Shaping a minibinder against a NUDIX protein

The target is a NUDIX domain-containing protein from Maritalea, possibly a single domain of it: MSPTSGDPTLVVSAALFDGDRVLLIERSNPPYKGLWSLPGGRVEPGEELIDAIRRELLEETNLVAEQLQFVHTLSFDVPRHELHVFAGYADIDHAVALDDASATAVIGIDDIHRCHTTPNLDVSVKAAWAALLQAK

The starting binder has 86 residues: MFKFESEALGIRAEAERIGEGRYRLRARIKGREFEAELDAEEDRVLKLSEEGEEISLEELLRHGEFKKYSSALLFLIELALRRAAQ

Predicted complex (target, then binder):
Amino acid sequence: MSPTSGDPTLVVSAALFDGDRVLLIERSNPPYKGLWSLPGGRVEPGEELIDAIRRELLEETNLVAEQLQFVHTLSFDVPRHELHVFAGYADIDHAVALDDASATAVIGIDDIHRCHTTPNLDVSVKAAWAALLQAK
Amino acid sequence: MFKFESEALGIRAEAERIGEGRYRLRARIKGREFEAELDAEEDRVLKLSEEGEEISLEELLRHGEFKKYSSALLFLIELALRRAAQ
């Protein structure tokens, strides 16, 4: 079913941390092929957001993240788009690049600017980190 | 135009284009209302208000009572400016 002008495209991603280090994946496909981003992808019809992000993490990185906190939604109206970002802690050094990811990297949150990333990645990571710190 | 919403952080914000290279950001951060007008071409804040009262970005960053708002507001401003560059 193609989206209509009134239905947003739903996307999920997750910022997974081990201490102050976060997992990034290198995108294998356009748009932004070769750029670093958070693992994630499109929500399937009828799928809950939390189930979508768990599925994408397993598919792209082989990680199982059991405790994910919803952090924020970033929405655009042209094209109509909603990015839903989750955060959690995981054993990210064991991530394996699979499916739509060509590589993984574990990087300090203060060093993200050294990577060539998709737009707004640093915003999502900073918000996720802040949310996890407040939850403690 | 974009919207950023985080119940976890107590943030609800939206930005709209109001001219070439110009954005208006409206943000509610932990119960306090902020509004900014931004020039993406010059990469700067033209106007900032807190609860309807004009305030400088320098004053907001200097006062400790605004500490819980300033980092969130700065990252929202950065998001809005960066989006105009894309």

The site combines a strand, running from target Q69 to F76, with a helix carrying target D122 to Q134. The binder's first strand pairs with the target strand, the loop that follows meets the target helix, and the binder's second helix lies near target F76, D122 and V123.

All structures and binding changes here are a model's predictions, with nothing measured. Each variant is made from, and compared with, the best design so far, called the reference. Swaps always name binder residues.

L79V is predicted to be strongly damaging. In the reference, L79 extends from the binder's second helix to rest against target V123, whereas the variant cannot be placed on the target with confidence. Valine is shorter and less comfortable in a helix, so lost reach or a less stable helix could be responsible.

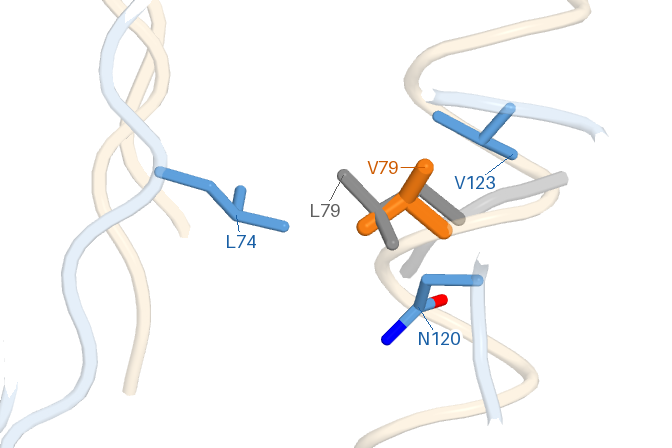
Binder swap L79V near target L74, N120 and V123, with the old side chain gray, the new one orange and target residues blue. The close-ups each come from a single predicted structure, whose polar contacts are dashed; a bond that most other predictions lack is treated as absent in the text.

K30S is predicted to be damaging. Binder K30, in a loop, only grazes target Q134, and serine keeps no steady contact. A long side chain may be useful at this edge, though so faint a contact explains little.

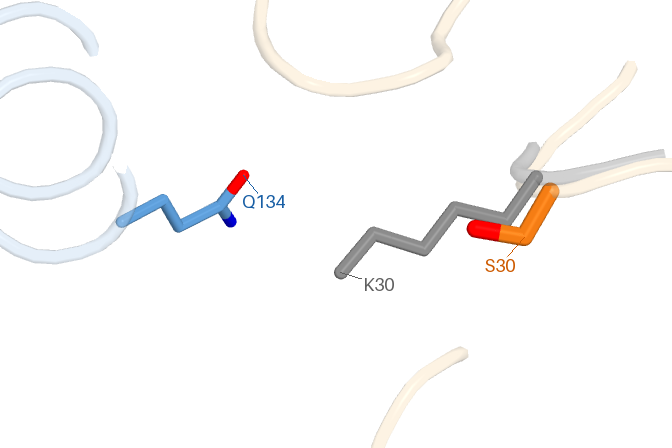
Binder swap K30S beside target Q134.

For F2H/F4G, the prediction is severe damage. Both phenylalanines project from the binder's first strand, F2 against target L74 and F76, and F4 against target H72 and L74. Histidine is more polar, glycine has no side chain, and the variant has no reliable pose. Losing nonpolar cover over target L74 is a plausible cause, but the swaps cannot be judged separately.

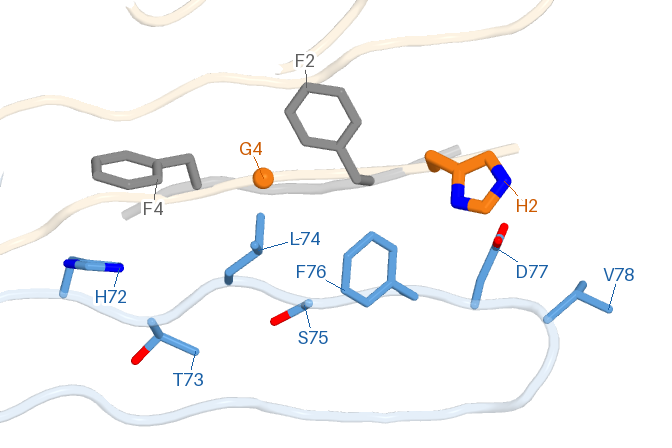
Binder swaps F2H/F4G, overlaid on the reference pose, along target H72 to V78.

E5L is predicted to do heavy damage. Binder E5 forms a backbone hydrogen bond with target T73, part of the strand pairing, and with leucine the model finds no convincing complex. Leucine has the same backbone groups, so that bond alone does not explain the result.

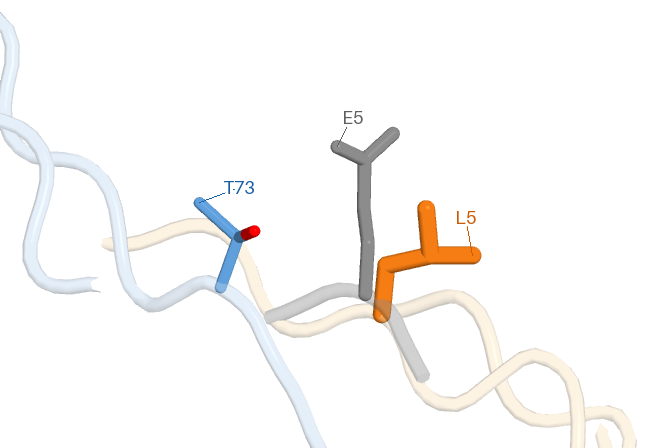
Binder swap E5L, overlaid on the reference pose, beside target T73.

R83D comes out as damaging in the prediction. Binder R83, on the second helix, lies against target F76, which aspartate scarcely reaches. Arginine has a run of nonpolar carbons that can cover an aromatic ring, and aspartate is probably too short to do the same.

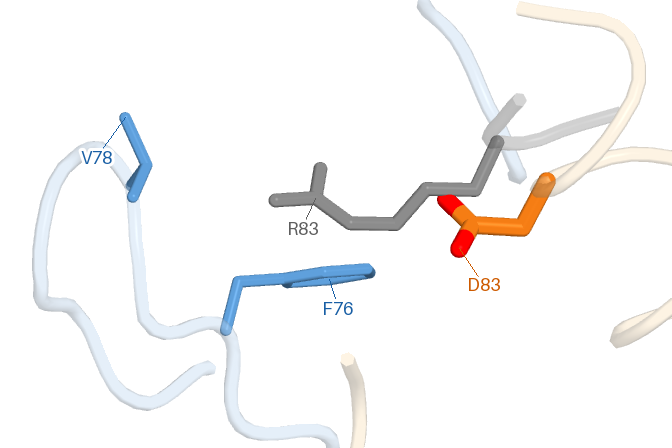
Binder swap R83D near target F76 and V78.

L9I is likewise predicted to be damaging. From the binder's loop, L9 sits on target A127, A130 and A131. Isoleucine keeps these contacts and adds target Q134. Elsewhere, binder R83 gains a hydrogen bond to the backbone of target V78, but binder L79 leaves target V123. Branching closer to the backbone may shift how the binder sits, so new contacts need not mean a better fit.

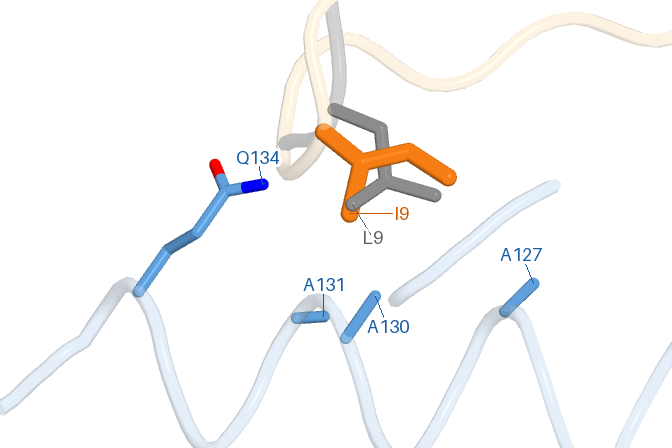
Binder swap L9I with target A127, A130, A131 and Q134.

With E5I, the predicted effect is strongly damaging. The pairing of binder E5 with target T73 again gives way to an uncertain pose. Isoleucine generally suits strands, so poor strand preference is an unlikely cause. Together with E5L, this suggests that glutamate's charge or polarity matters in a way the contacts do not reveal.

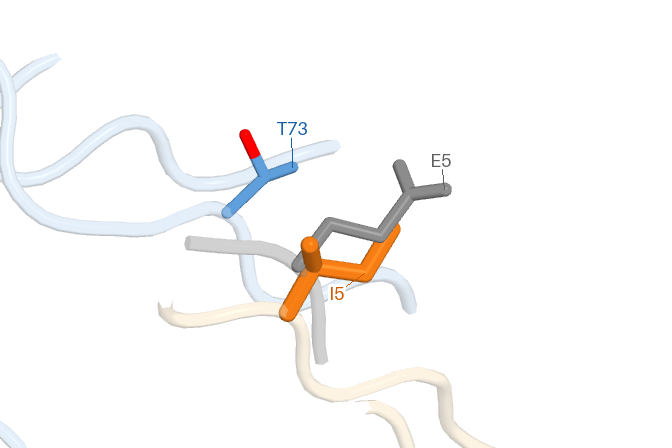
Binder swap E5I beside target T73.

R82T is predicted to be damaging. Binder R82 forms a salt bridge from the second helix to target D122, while the short, neutral threonine makes no lasting contact. Losing this charge pair is the likely cost, especially as the binder's acidic E78 also lies near target D122.

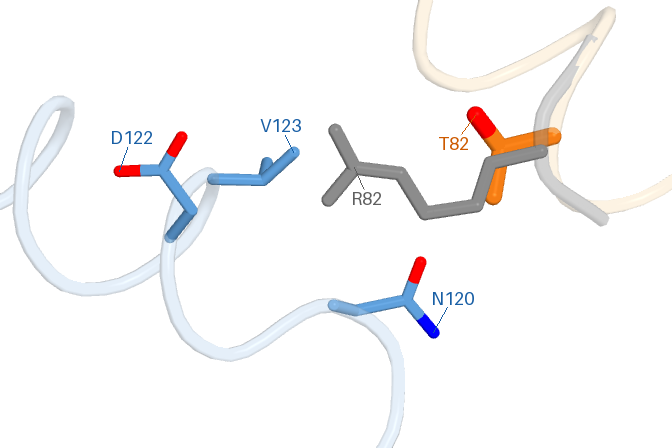
Binder swap R82T near target N120, D122 and V123.

The prediction for L79M is severe damage. Where binder L79 meets target V123 in the reference, methionine yields no dependable pose. It is nonpolar and suits helices, so those qualities are evidently not enough. With both valine and methionine faring badly, the position seems to need leucine's particular shape.

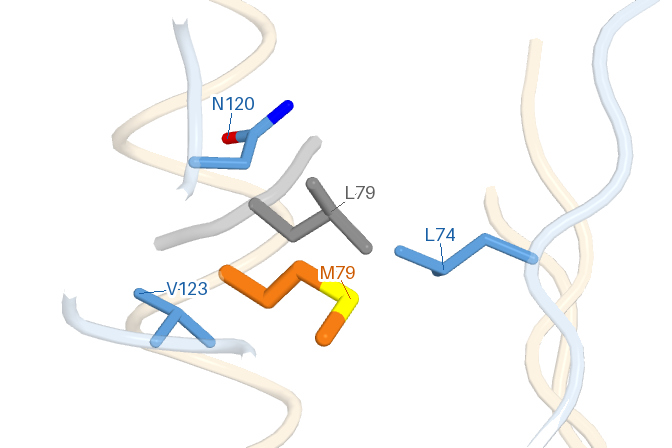
Binder swap L79M near target L74, N120 and V123.

F2R/K3L is predicted to be highly damaging. The reference has binder F2 against target L74 and F76, and binder K3 paired by its backbone with target S75, but the variant has no settled placement. Putting a charge on that nonpolar patch could be costly, although a contribution from K3L cannot be excluded.

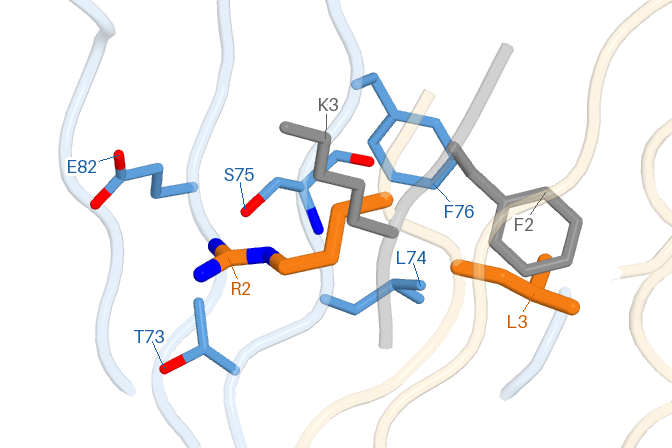
Binder swaps F2R/K3L, overlaid on the reference pose, with target T73 to F76 and target E82.

R83L is predicted to be tolerated, with essentially no change. Leucine lies against target F76 as arginine does, which suggests that covering the ring matters more than a positive charge. With no gain, the swap is not carried forward, and the starting design remains the reference.

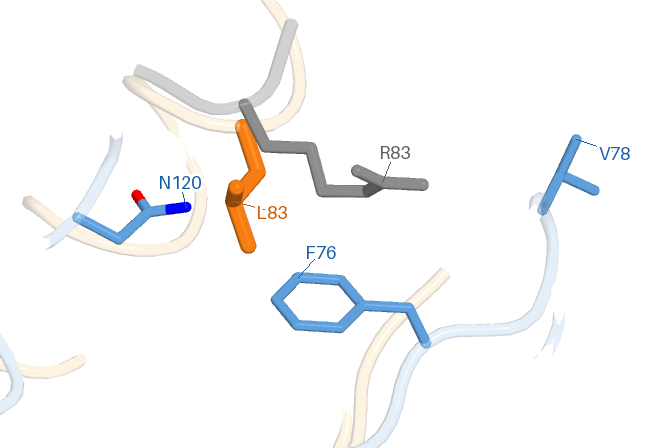
Binder swap R83L near target F76, V78 and N120.

F75M is predicted to be advantageous. At this position on the binder's second helix, methionine rests on target V123 just as phenylalanine does. The new contacts are elsewhere: binder L79 now meets target L74, and binder R83 forms a hydrogen bond to the backbone of target V78. A slimmer, more flexible side chain may let the helix settle more closely. This variant becomes the reference.

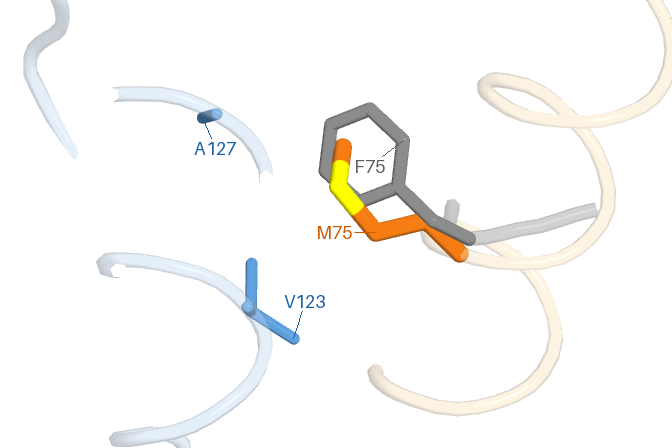
Binder swap F75M with target V123 and A127.

K3Q/L9M is strongly damaging in the prediction. In the reference, binder K3 pairs with target S75 and binder L9 covers the alanines of the target helix. The variant cannot be docked confidently. The earlier L9I result makes a poor fit at position 9 plausible, but either swap could be responsible.

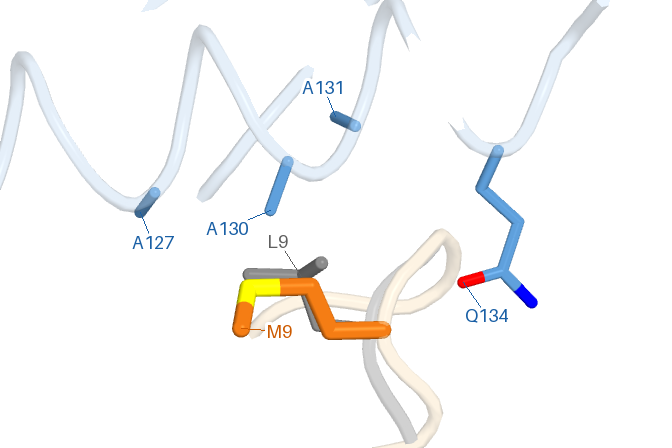
The L9M swap of binder variant K3Q/L9M, with target A127, A130, A131 and Q134.

For A8V, the predicted effect is advantageous. Binder A8, in the loop after the first strand, only brushes target Q69, F70, V71, A131 and Q134. Valine nestles against target V71, and its backbone forms a hydrogen bond to target Q134. The added bulk probably fills spare room between the target's strand and helix. A8V joins F75M in the reference.

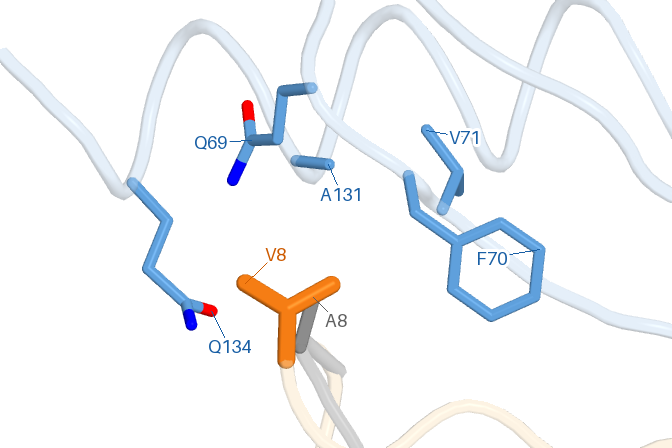
Binder swap A8V among target Q69, F70, V71, A131 and Q134.

K3T/G64L is predicted to be tolerated, leaving things about level. Threonine keeps the backbone hydrogen bond that binder K3 makes with target S75, and binder position 64, on the second helix, has no steady target contact as glycine or leucine. Lysine therefore seems unnecessary for the pairing. Neither swap is kept.

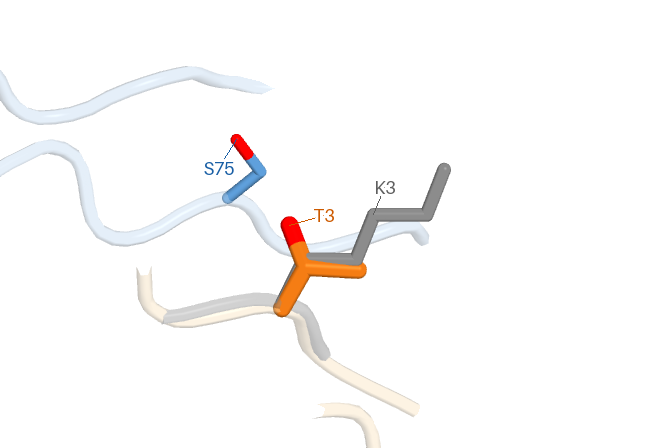
The K3T swap of binder variant K3T/G64L, beside target S75.

K3R/R83E is predicted to be advantageous. Binder R3 preserves the backbone pairing with target S75. Binder E83 still lies against target F76, though arginine's hydrogen bond to the backbone of target V78 is gone. Glutamate is a carbon longer than aspartate, which supports the idea that R83D suffers from short reach more than from charge. The contacts do not explain the gain, and neither swap can be credited alone. Both enter the reference.

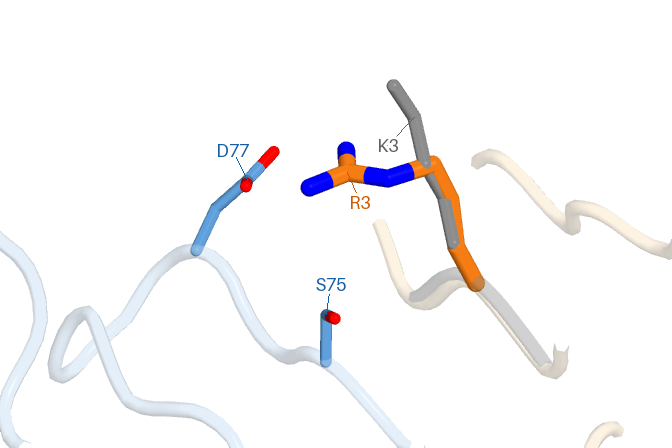
The K3R swap of binder variant K3R/R83E, near target S75 and D77.

The best design overall carries K3R/A8V/F75M/R83E and is predicted to bind far better than the start: MFRFESEVLGIRAEAERIGEGRYRLRARIKGREFEAELDAEEDRVLKLSEEGEEISLEELLRHGEFKKYSSALLMLIELALREAAQ

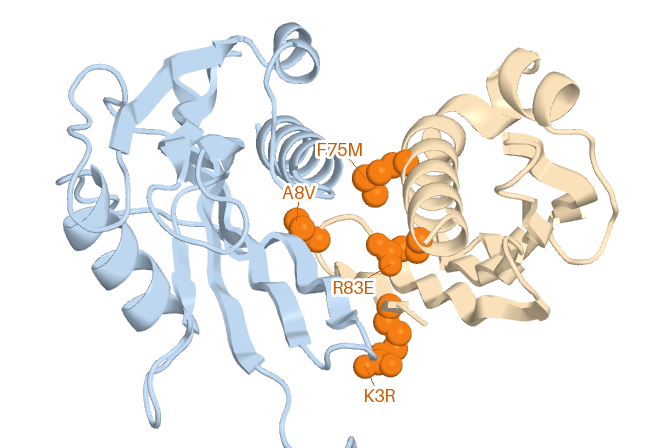
The whole final complex, with the target pale blue, the binder pale orange and side chains that differ from the start as orange spheres.

Its interface is modelled with confidence. Binder M1 extends the backbone pairing to target D77, and binder L79 now lies against target L74 and N120. Binder R82 adds a hydrogen bond to target N120, while binder E78, still near target D122, forms a salt bridge with target K126.

For this target, the predictions favor a binder strand paired through positions 1, 3 and 5 with target D77, S75 and T73, with binder S6 hydrogen bonded to the backbone of target V71. Aromatic side chains at binder 2 and 4 cover target H72, L74 and F76. Binder 3 accepts lysine, threonine or arginine in the combinations tried, while binder 5 does better with glutamate than with leucine or isoleucine. In the binder's loops, the favored choices are valine at 8 against target V71, leucine at 9 on the target's alanines, and lysine over serine at 30.

On the binder's helix, the predictions favor flexible methionine at 75 against target V123, leucine at 79, arginine at 82 facing target D122, and a side chain at 83 long enough to cover target F76. They argue against stripping the strand of its aromatic rings, putting short residues at 82 or 83, and treating similar nonpolar residues as interchangeable at 9 or 79.